Nanobody variants against a dinitrogenase iron-molybdenum cofactor biosynthesis domain

The target, a dinitrogenase iron-molybdenum cofactor biosynthesis domain-containing protein from Bacillota: MAKVAITSTDGVNINEHFGRAGDFWIYEVNDQGEYQFLERRGGLESGLSSSPEELHSIKAELVKDVEVVLTAQIGPRAERELQRQEVLALTVTGSIDKALQAYGKRGKFIRNNNLLRSAAGCSAYCGSGSCGGCS

The starting nanobody: EVQLVESGGGVVQPGGSLRLSCAASGFTISNYMLYWYRQAAGIERELIASIAATGSSVYVDSVKGRFTISRDNSENTMYLQMNSLRAEDTGLYYCAAKNTSPRSSPSNLYWGQGTLVTVSS

Backbone model:
């Protein structure tokens, strides 16, 4: 079983930037892609007097027990804070259901896609436009 | 009716210890994320520690290694063990709770009334 944190505004889609997420949706997923919702975590940012640097650290600490954060977008500073907590960040959009199933099955595709996203930042949707920086 | 009642505050010398309790009624804490906040005179209330429903804890840097948050779902109570207390830890300590269900509103923290901690020689 692996814990997964998701940034979402609606509990259905991965559609929110890590830096703007008010809550994290925490799931537990097995290697067959079956998953269970555990809890929402949040409320640390509202009404608090904290530096931007401390808020990045607190947000990363909030999910330090998860294996991975699935988020629509994440900046390099926030990703480094997650890395310090040994938490993987994957940029993905769309259905939480499909993303959790795919992540749970953690095949070569998920690992290879993560490596490609980390190293190159290019995706398969570059069909009609140019993807000049991908290689 | 949801209630949170803090206790355990008092006067202690620097380097001393206190244990705060937050007893909940009107709900079971098992489905709640729980928090300790403190407020020193003349400044805004600040988060110092939190503990998720699943037991994962978070601390701000100023209290890491000195404070320990814990929860006891069977007693419906949260605790804050405060060690190596310093003058800057003086303030009013509040517990707070937030429902963690998928249908919960993101906005509503329930608050306690606070318990005073004074660290002075």
């Amino acid at each position: 079983m692996a814990k997964v944190a998701i940034t979402s505004t609606d509990g259905v889609n991965i559609n929110e930037h890590f830096g703007r997420a008010g809550d994290f949706w925490i799931y537990e997923v097995n290697d067959q892609g079956e998953y269970q919702f555990l809890e929402r975590r949040g409320g640390l940012e509202s009404g608090l007097s904290s530096s931007p640097e401390e808020l990045h650290s607190i947000k990363a600490e909030l999910v330090k027990d998860v294996e991975v954060v699935l988020t629509a977008q994440i900046g390099p500073r926030a990703e480094r804070e997650l890395q310090r907590q040994e938490v993987l960040a994957l940029t993905v959009t769309g259905s939480i259901d499909k993303a959790l199933q795919a992540y749970g099955k953690r095949g070569k595709f998920i690992r290879n896609n993560n490596l490609l996203r980390s190293a190159a930042g290019c995706s398969a949707y570059c069909g009609s436009g140019s993807c000049g920086g991908c290689s | 009716e949801v209630q949170l009642v803090e206790s355990g505050g008092g006067v202690v010398q620097p380097g001393g210890s206190l244990r705060l309790s937050c007893a909940a009624s009107g709900f079971t804490i098992s489905n709640y994320m729980l928090y300790w906040y403190r407020q020193a005179a003349g400044i805004e209330r600040e988060l110092i520690a939190s503990i998720a429903a699943t037991g994962s804890s978070v601390y701000v840097d100023s209290v890491k290694g000195r404070f320990t948050i814990s929860r006891d779902n069977s007693e419906n109570t949260m605790y804050l063990q405060m060690n190596s207390l310093r003058a800057e830890d003086t303030g009013l300590y509040y517990c707070a709770a937030k429902n963690t269900s998928p249908r919960s509103s993101p906005s509503n923290l329930y608050w306690g009334q606070g318990t005073l901690v004074t660290v002075s020689s």

The site centers on the target strand from F37 to G42, with D23, E61, L62 and K64 nearby. Numbering is sequential along each chain. All structures and outcomes here are computed, and none has been checked in the laboratory. Each candidate is compared with the parent, the best design so far.

What does A53D/V58I/T100H, spanning CDR2 and CDR3, do? Computed binding falls steeply. In the parent, the backbones of A53 and T100 hydrogen-bond to target E39 and R40 respectively, and V58 rests against target E61 and L62. The candidate cannot be placed reliably, and no single mutation can be blamed.

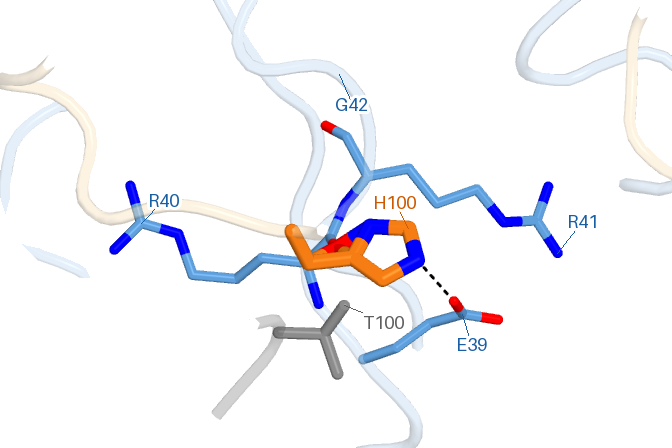
T100H beside target E39 to G42, with the old side chain gray, the new one orange and target residues blue. In every panel, a dashed line is a polar contact in that particular model; a bond that most other predictions lack is treated as absent in the text.

How does S56D in CDR2 fare? The calculation strongly disfavors it. The serine only grazes target R41, K64 and D65, and the variant has no dependable pose. Repulsion from target D65 is one possible cause.

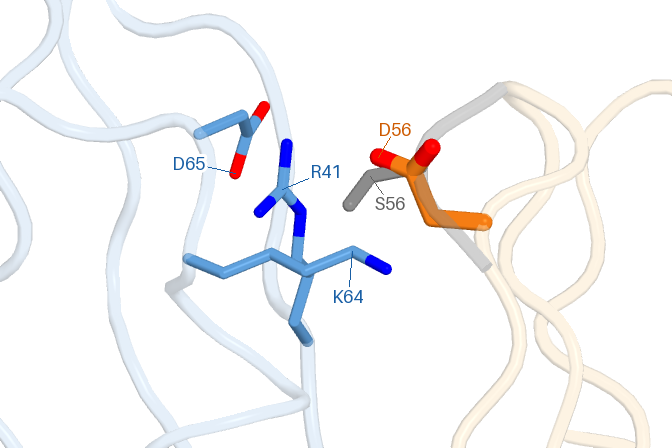
S56D with target R41, K64 and D65.

What about L109Y in CDR3? It is predicted to boost binding, and this candidate becomes the parent. Neither residue touches the target consistently here, so the contacts leave the gain unexplained.

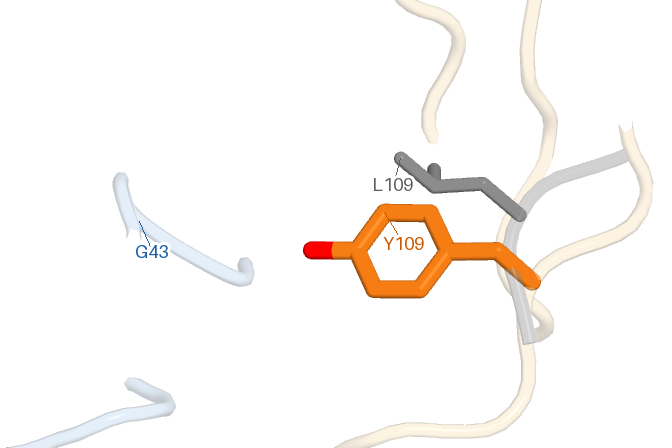
L109Y with target G43.

Does P106N in CDR3 matter? It is expected to hurt badly. Proline brushes target D23 and R40, and asparagine brushes only R40. Such faint contacts explain little, though proline's rigid ring may help shape the loop.

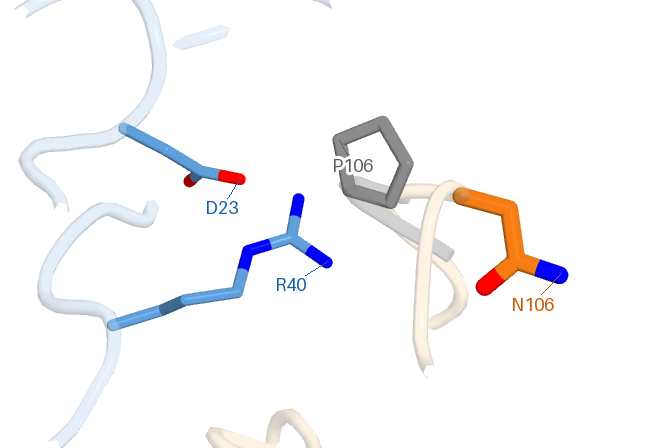
P106N near target D23 and R40.

What follows from S57T/S104A, in CDR2 and CDR3? Computed binding goes up, and both mutations are kept. Before and after, binder position 57 hydrogen-bonds to target K64 and position 104 to target R40, each through its backbone. These unchanged contacts reveal neither why the pair helps nor which mutation matters.

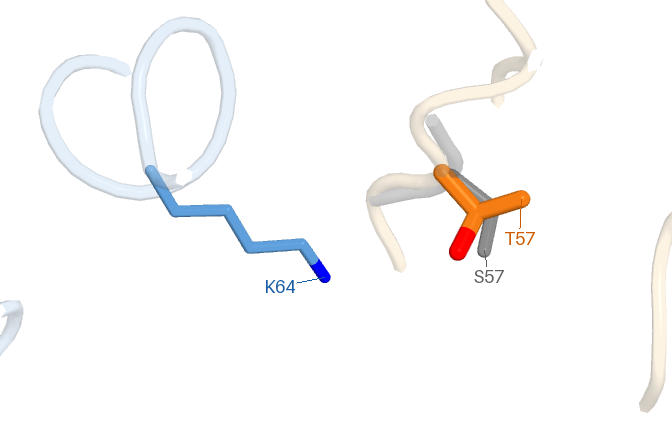
S57T beside target K64.

How does A53K/T57V/K98R, in the same loops, compare? By the model it is more likely to bind, and it becomes the parent. Binder K53 keeps the backbone bond to target E39, now lies against that residue, and hydrogen-bonds to the backbone of target L38. Binder V57 retains the backbone bond to target K64, while R98 preserves the salt bridge to target D23 and also leans on G42. In the framework, binder L47 gains contact with target L44 and G47, including a backbone bond to G47. The broader interface plausibly explains the gain, but the credit cannot be divided.

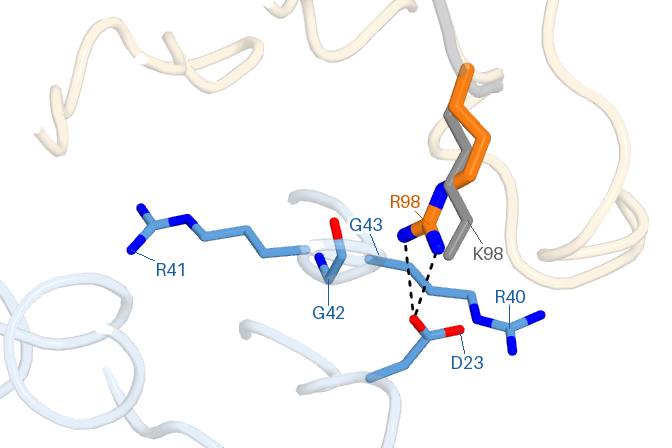
K98R with target D23 and R40 to G43.

What happens with T54S/R98Y? It is predicted to diminish binding greatly. In CDR2, serine keeps threonine's hydrogen bonds to target E39 and R41 but, lacking the methyl group, loses the packing against L38 and E39. Tyrosine hydrogen-bonds to target D23 and R40 but cannot form the salt bridge. Contacts from binder Y35 to target L44 and from binder L47 to target G47 also vanish. Together, the losses seem to outweigh the new bonds.

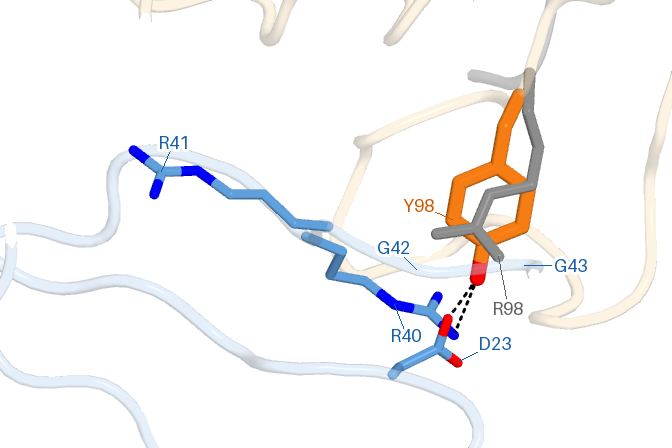
R98Y with target D23 and R40 to G43.

Where does T100Y/P106K, both in CDR3, stand? It is far less likely to bind, by the model. The parent's T100 sits against target E39 and pairs backbones with R40, while its P106 skims target D23 and R40. No trustworthy pose emerges, so crowding by tyrosine and a looser loop remain guesses.

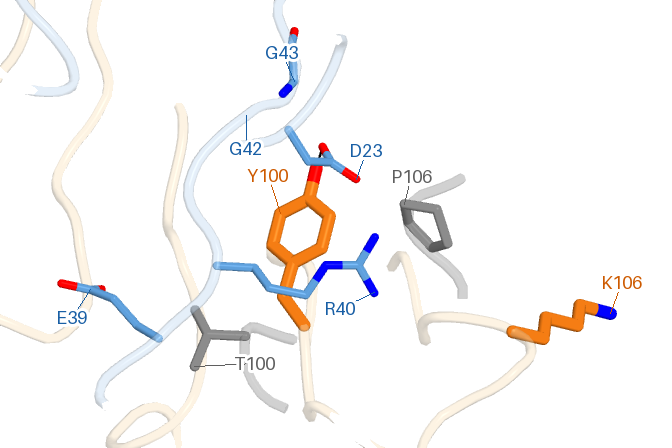
T100Y/P106K with target D23, E39, R40, G42 and G43.

What is the effect of Y59F/R98P? Computed binding drops sharply. In the parent, Y59 of CDR2 hardly meets target I58 and E61, whereas R98 pairs with target D23. The candidate's placement is uncertain, but proline cannot supply that charge and restricts the backbone, making it the likelier culprit.

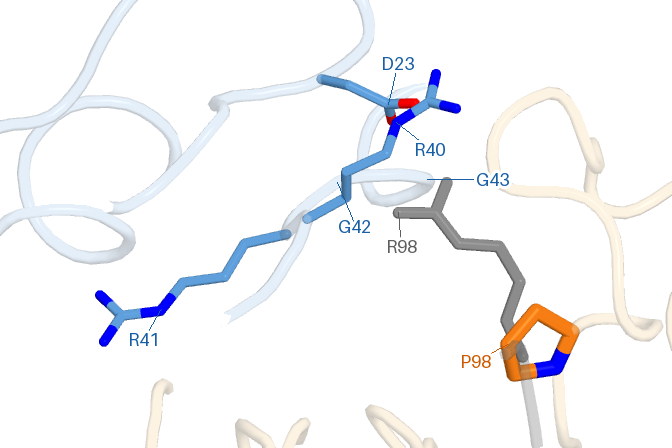
R98P laid onto the parent's pose, with target D23 and R40 to G43.

And K53F/P102W, with an aromatic ring in each of CDR2 and CDR3? It is heavily disfavored by the calculation. Phenylalanine's side chain cannot reproduce lysine's hydrogen bond to target L38, and tryptophan replaces a proline nestled against target W25 and F37. With no reliable pose, either change could be responsible.

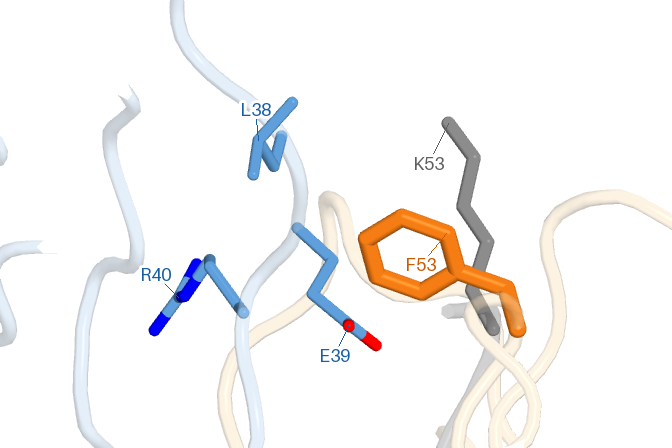
K53F laid onto the parent's pose, with target L38, E39 and R40.

What comes of A52N/K53H/Y109T? A large loss of binding is predicted. The parent's small A52, in CDR2, fits against target R41, its K53 bonds to target L38, and its Y109 by now hydrogen-bonds to the backbone of target G43. All could be disturbed, but the model settles on no convincing complex.

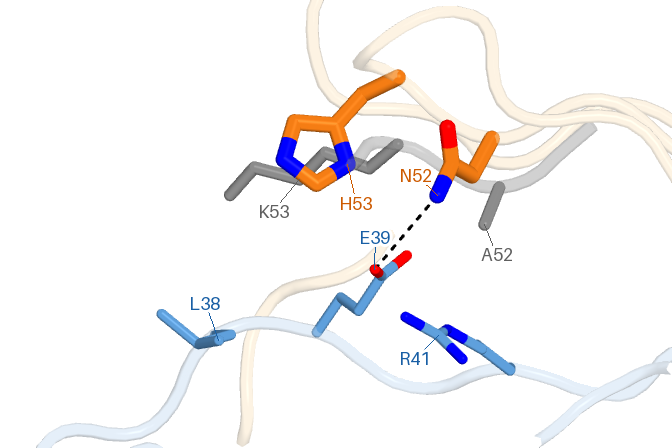
A52N/K53H with target L38, E39 and R41.

How does M33F/Y109D, in CDR1 and CDR3, turn out? It is expected to hurt considerably. Phenylalanine keeps methionine's contact with target R41 and reaches L62, but aspartate loses the bond to target G43. Binder L47 and V58 part from target G47 and I58 respectively, and binder R98 comes close to the similarly charged target R40. The added packing apparently cannot compensate.

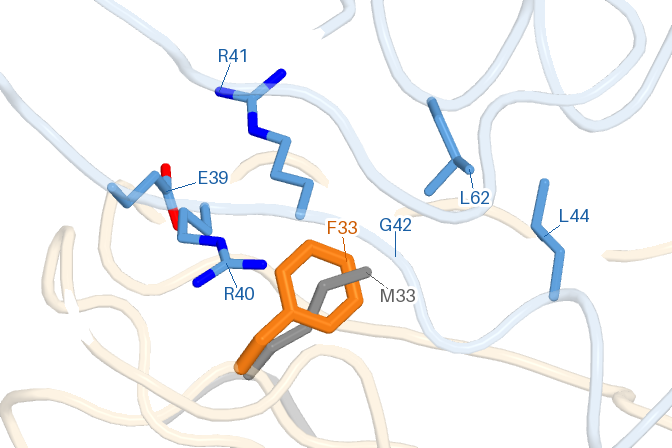
M33F with target E39 to G42, L44 and L62.

What does T100V do? Computed binding stays about level, and the parent is retained. Valine, similar in shape to threonine, keeps the contact with target E39 and the backbone bond to R40. It adds packing against target R40, while binder L47 loses its packing against target G47. The threonine hydroxyl therefore seems dispensable.

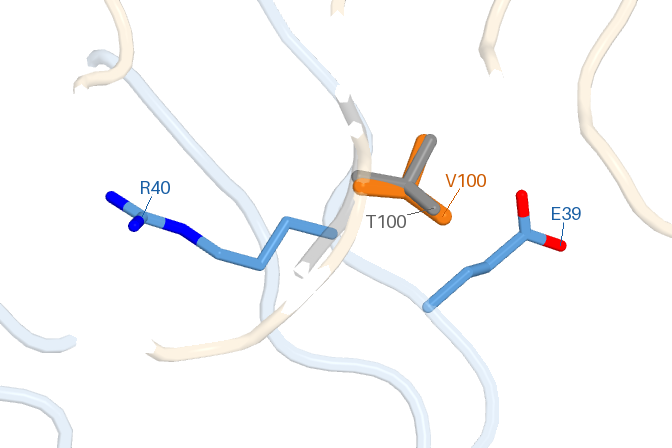
T100V beside target E39 and R40.

What about K53M alone? Computed binding goes down. Methionine keeps the backbone bond and packing with target E39 but loses the hydrogen bond to the L38 backbone. This suggests that lysine's charged tip contributes something that length alone cannot.

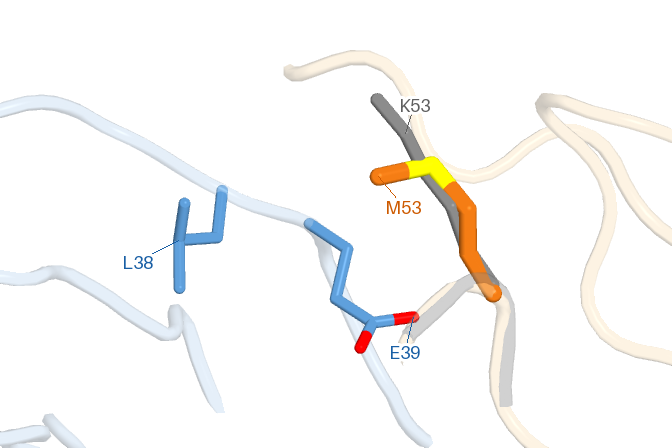
K53M beside target L38 and E39.

How does S50T/T54N in CDR2 fare? The model makes it much less likely to bind. Binder position 50 trades a faint touch on target L44 for one on L62. Asparagine gives up threonine's hydrogen bonds to target E39 and R41, leaving only glancing contacts, and binder Y35 and L47 lose their packing against target L44. The lost bonds are a plausible cause, though neither mutation is isolated.

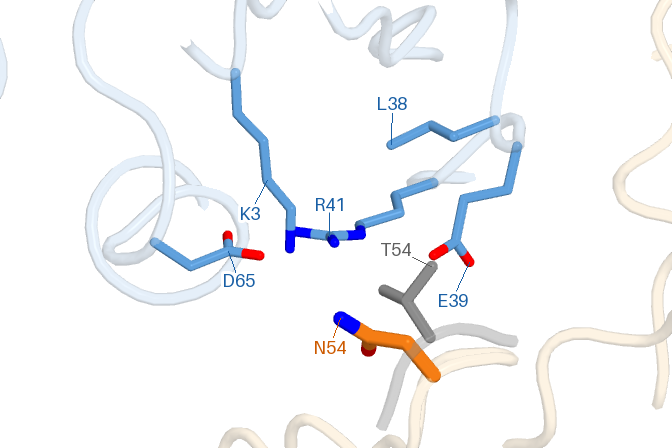
T54N with target K3, L38, E39, R41 and D65.

What results from K53T/T100F/P106D? It is predicted to diminish binding severely. The nanobody adopts a different pose: position 53 moves from target L38 and E39 to E61, position 100 moves from target E39 and R40 to R41, L62, K64 and D65, and position 106 makes no lasting contact. The new arrangement appears to be a poor substitute for the bonds along the strand.

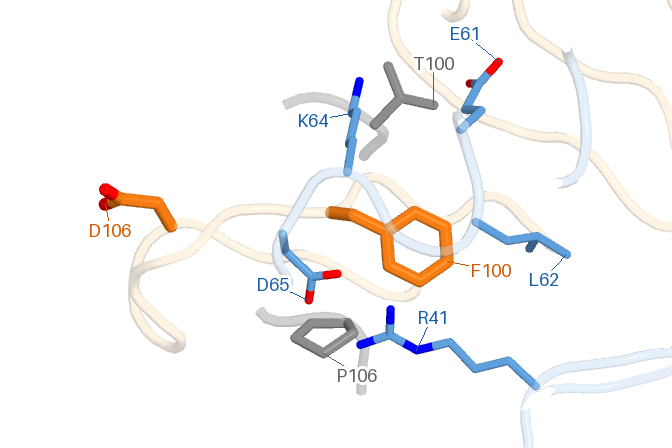
T100F/P106D with the parent laid onto the candidate's pose, beside target R41, E61, L62, K64 and D65.

The best design overall carries A53K/S57V/K98R/S104A/L109Y. It has a confidently modelled interface and is strongly favored over the start by the calculation.

Its sequence: EVQLVESGGGVVQPGGSLRLSCAASGFTISNYMLYWYRQAAGIERELIASIAKTGSVVYVDSVKGRFTISRDNSENTMYLQMNSLRAEDTGLYYCAARNTSPRASPSNYYWGQGTLVTVSS

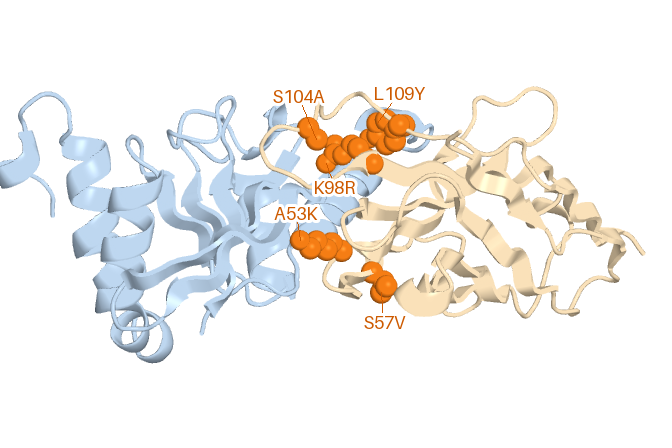
The final complex, with the target pale blue, the binder pale orange and side chains that differ from the start as orange spheres.

The predictions favor a binder that grips the target's F37 to G42 strand with CDR2 and CDR3. In CDR2, that means lysine at 53 to reach the target L38 backbone and threonine at 54 to bond with target E39 and R41. In CDR3, it means a positive charge at 98 facing target D23, a compact branched threonine or valine at 100, and tyrosine at 109 near target G43. Proline is preferred at binder 106, and perhaps at 102 against target W25 and F37. Around this core, nonpolar binder residues supply packing: M33 and A52 against target R41, L47 against target L44, G47 and L48, and V58 against target I58, E61 and L62.

The predictions argue against aspartate at binder 56, asparagine at 106 and methionine in place of lysine at 53. They also disfavor aromatic residues at binder 100 or 102, an uncharged 98 and replacements for T54, although those warnings rest only on combined mutations.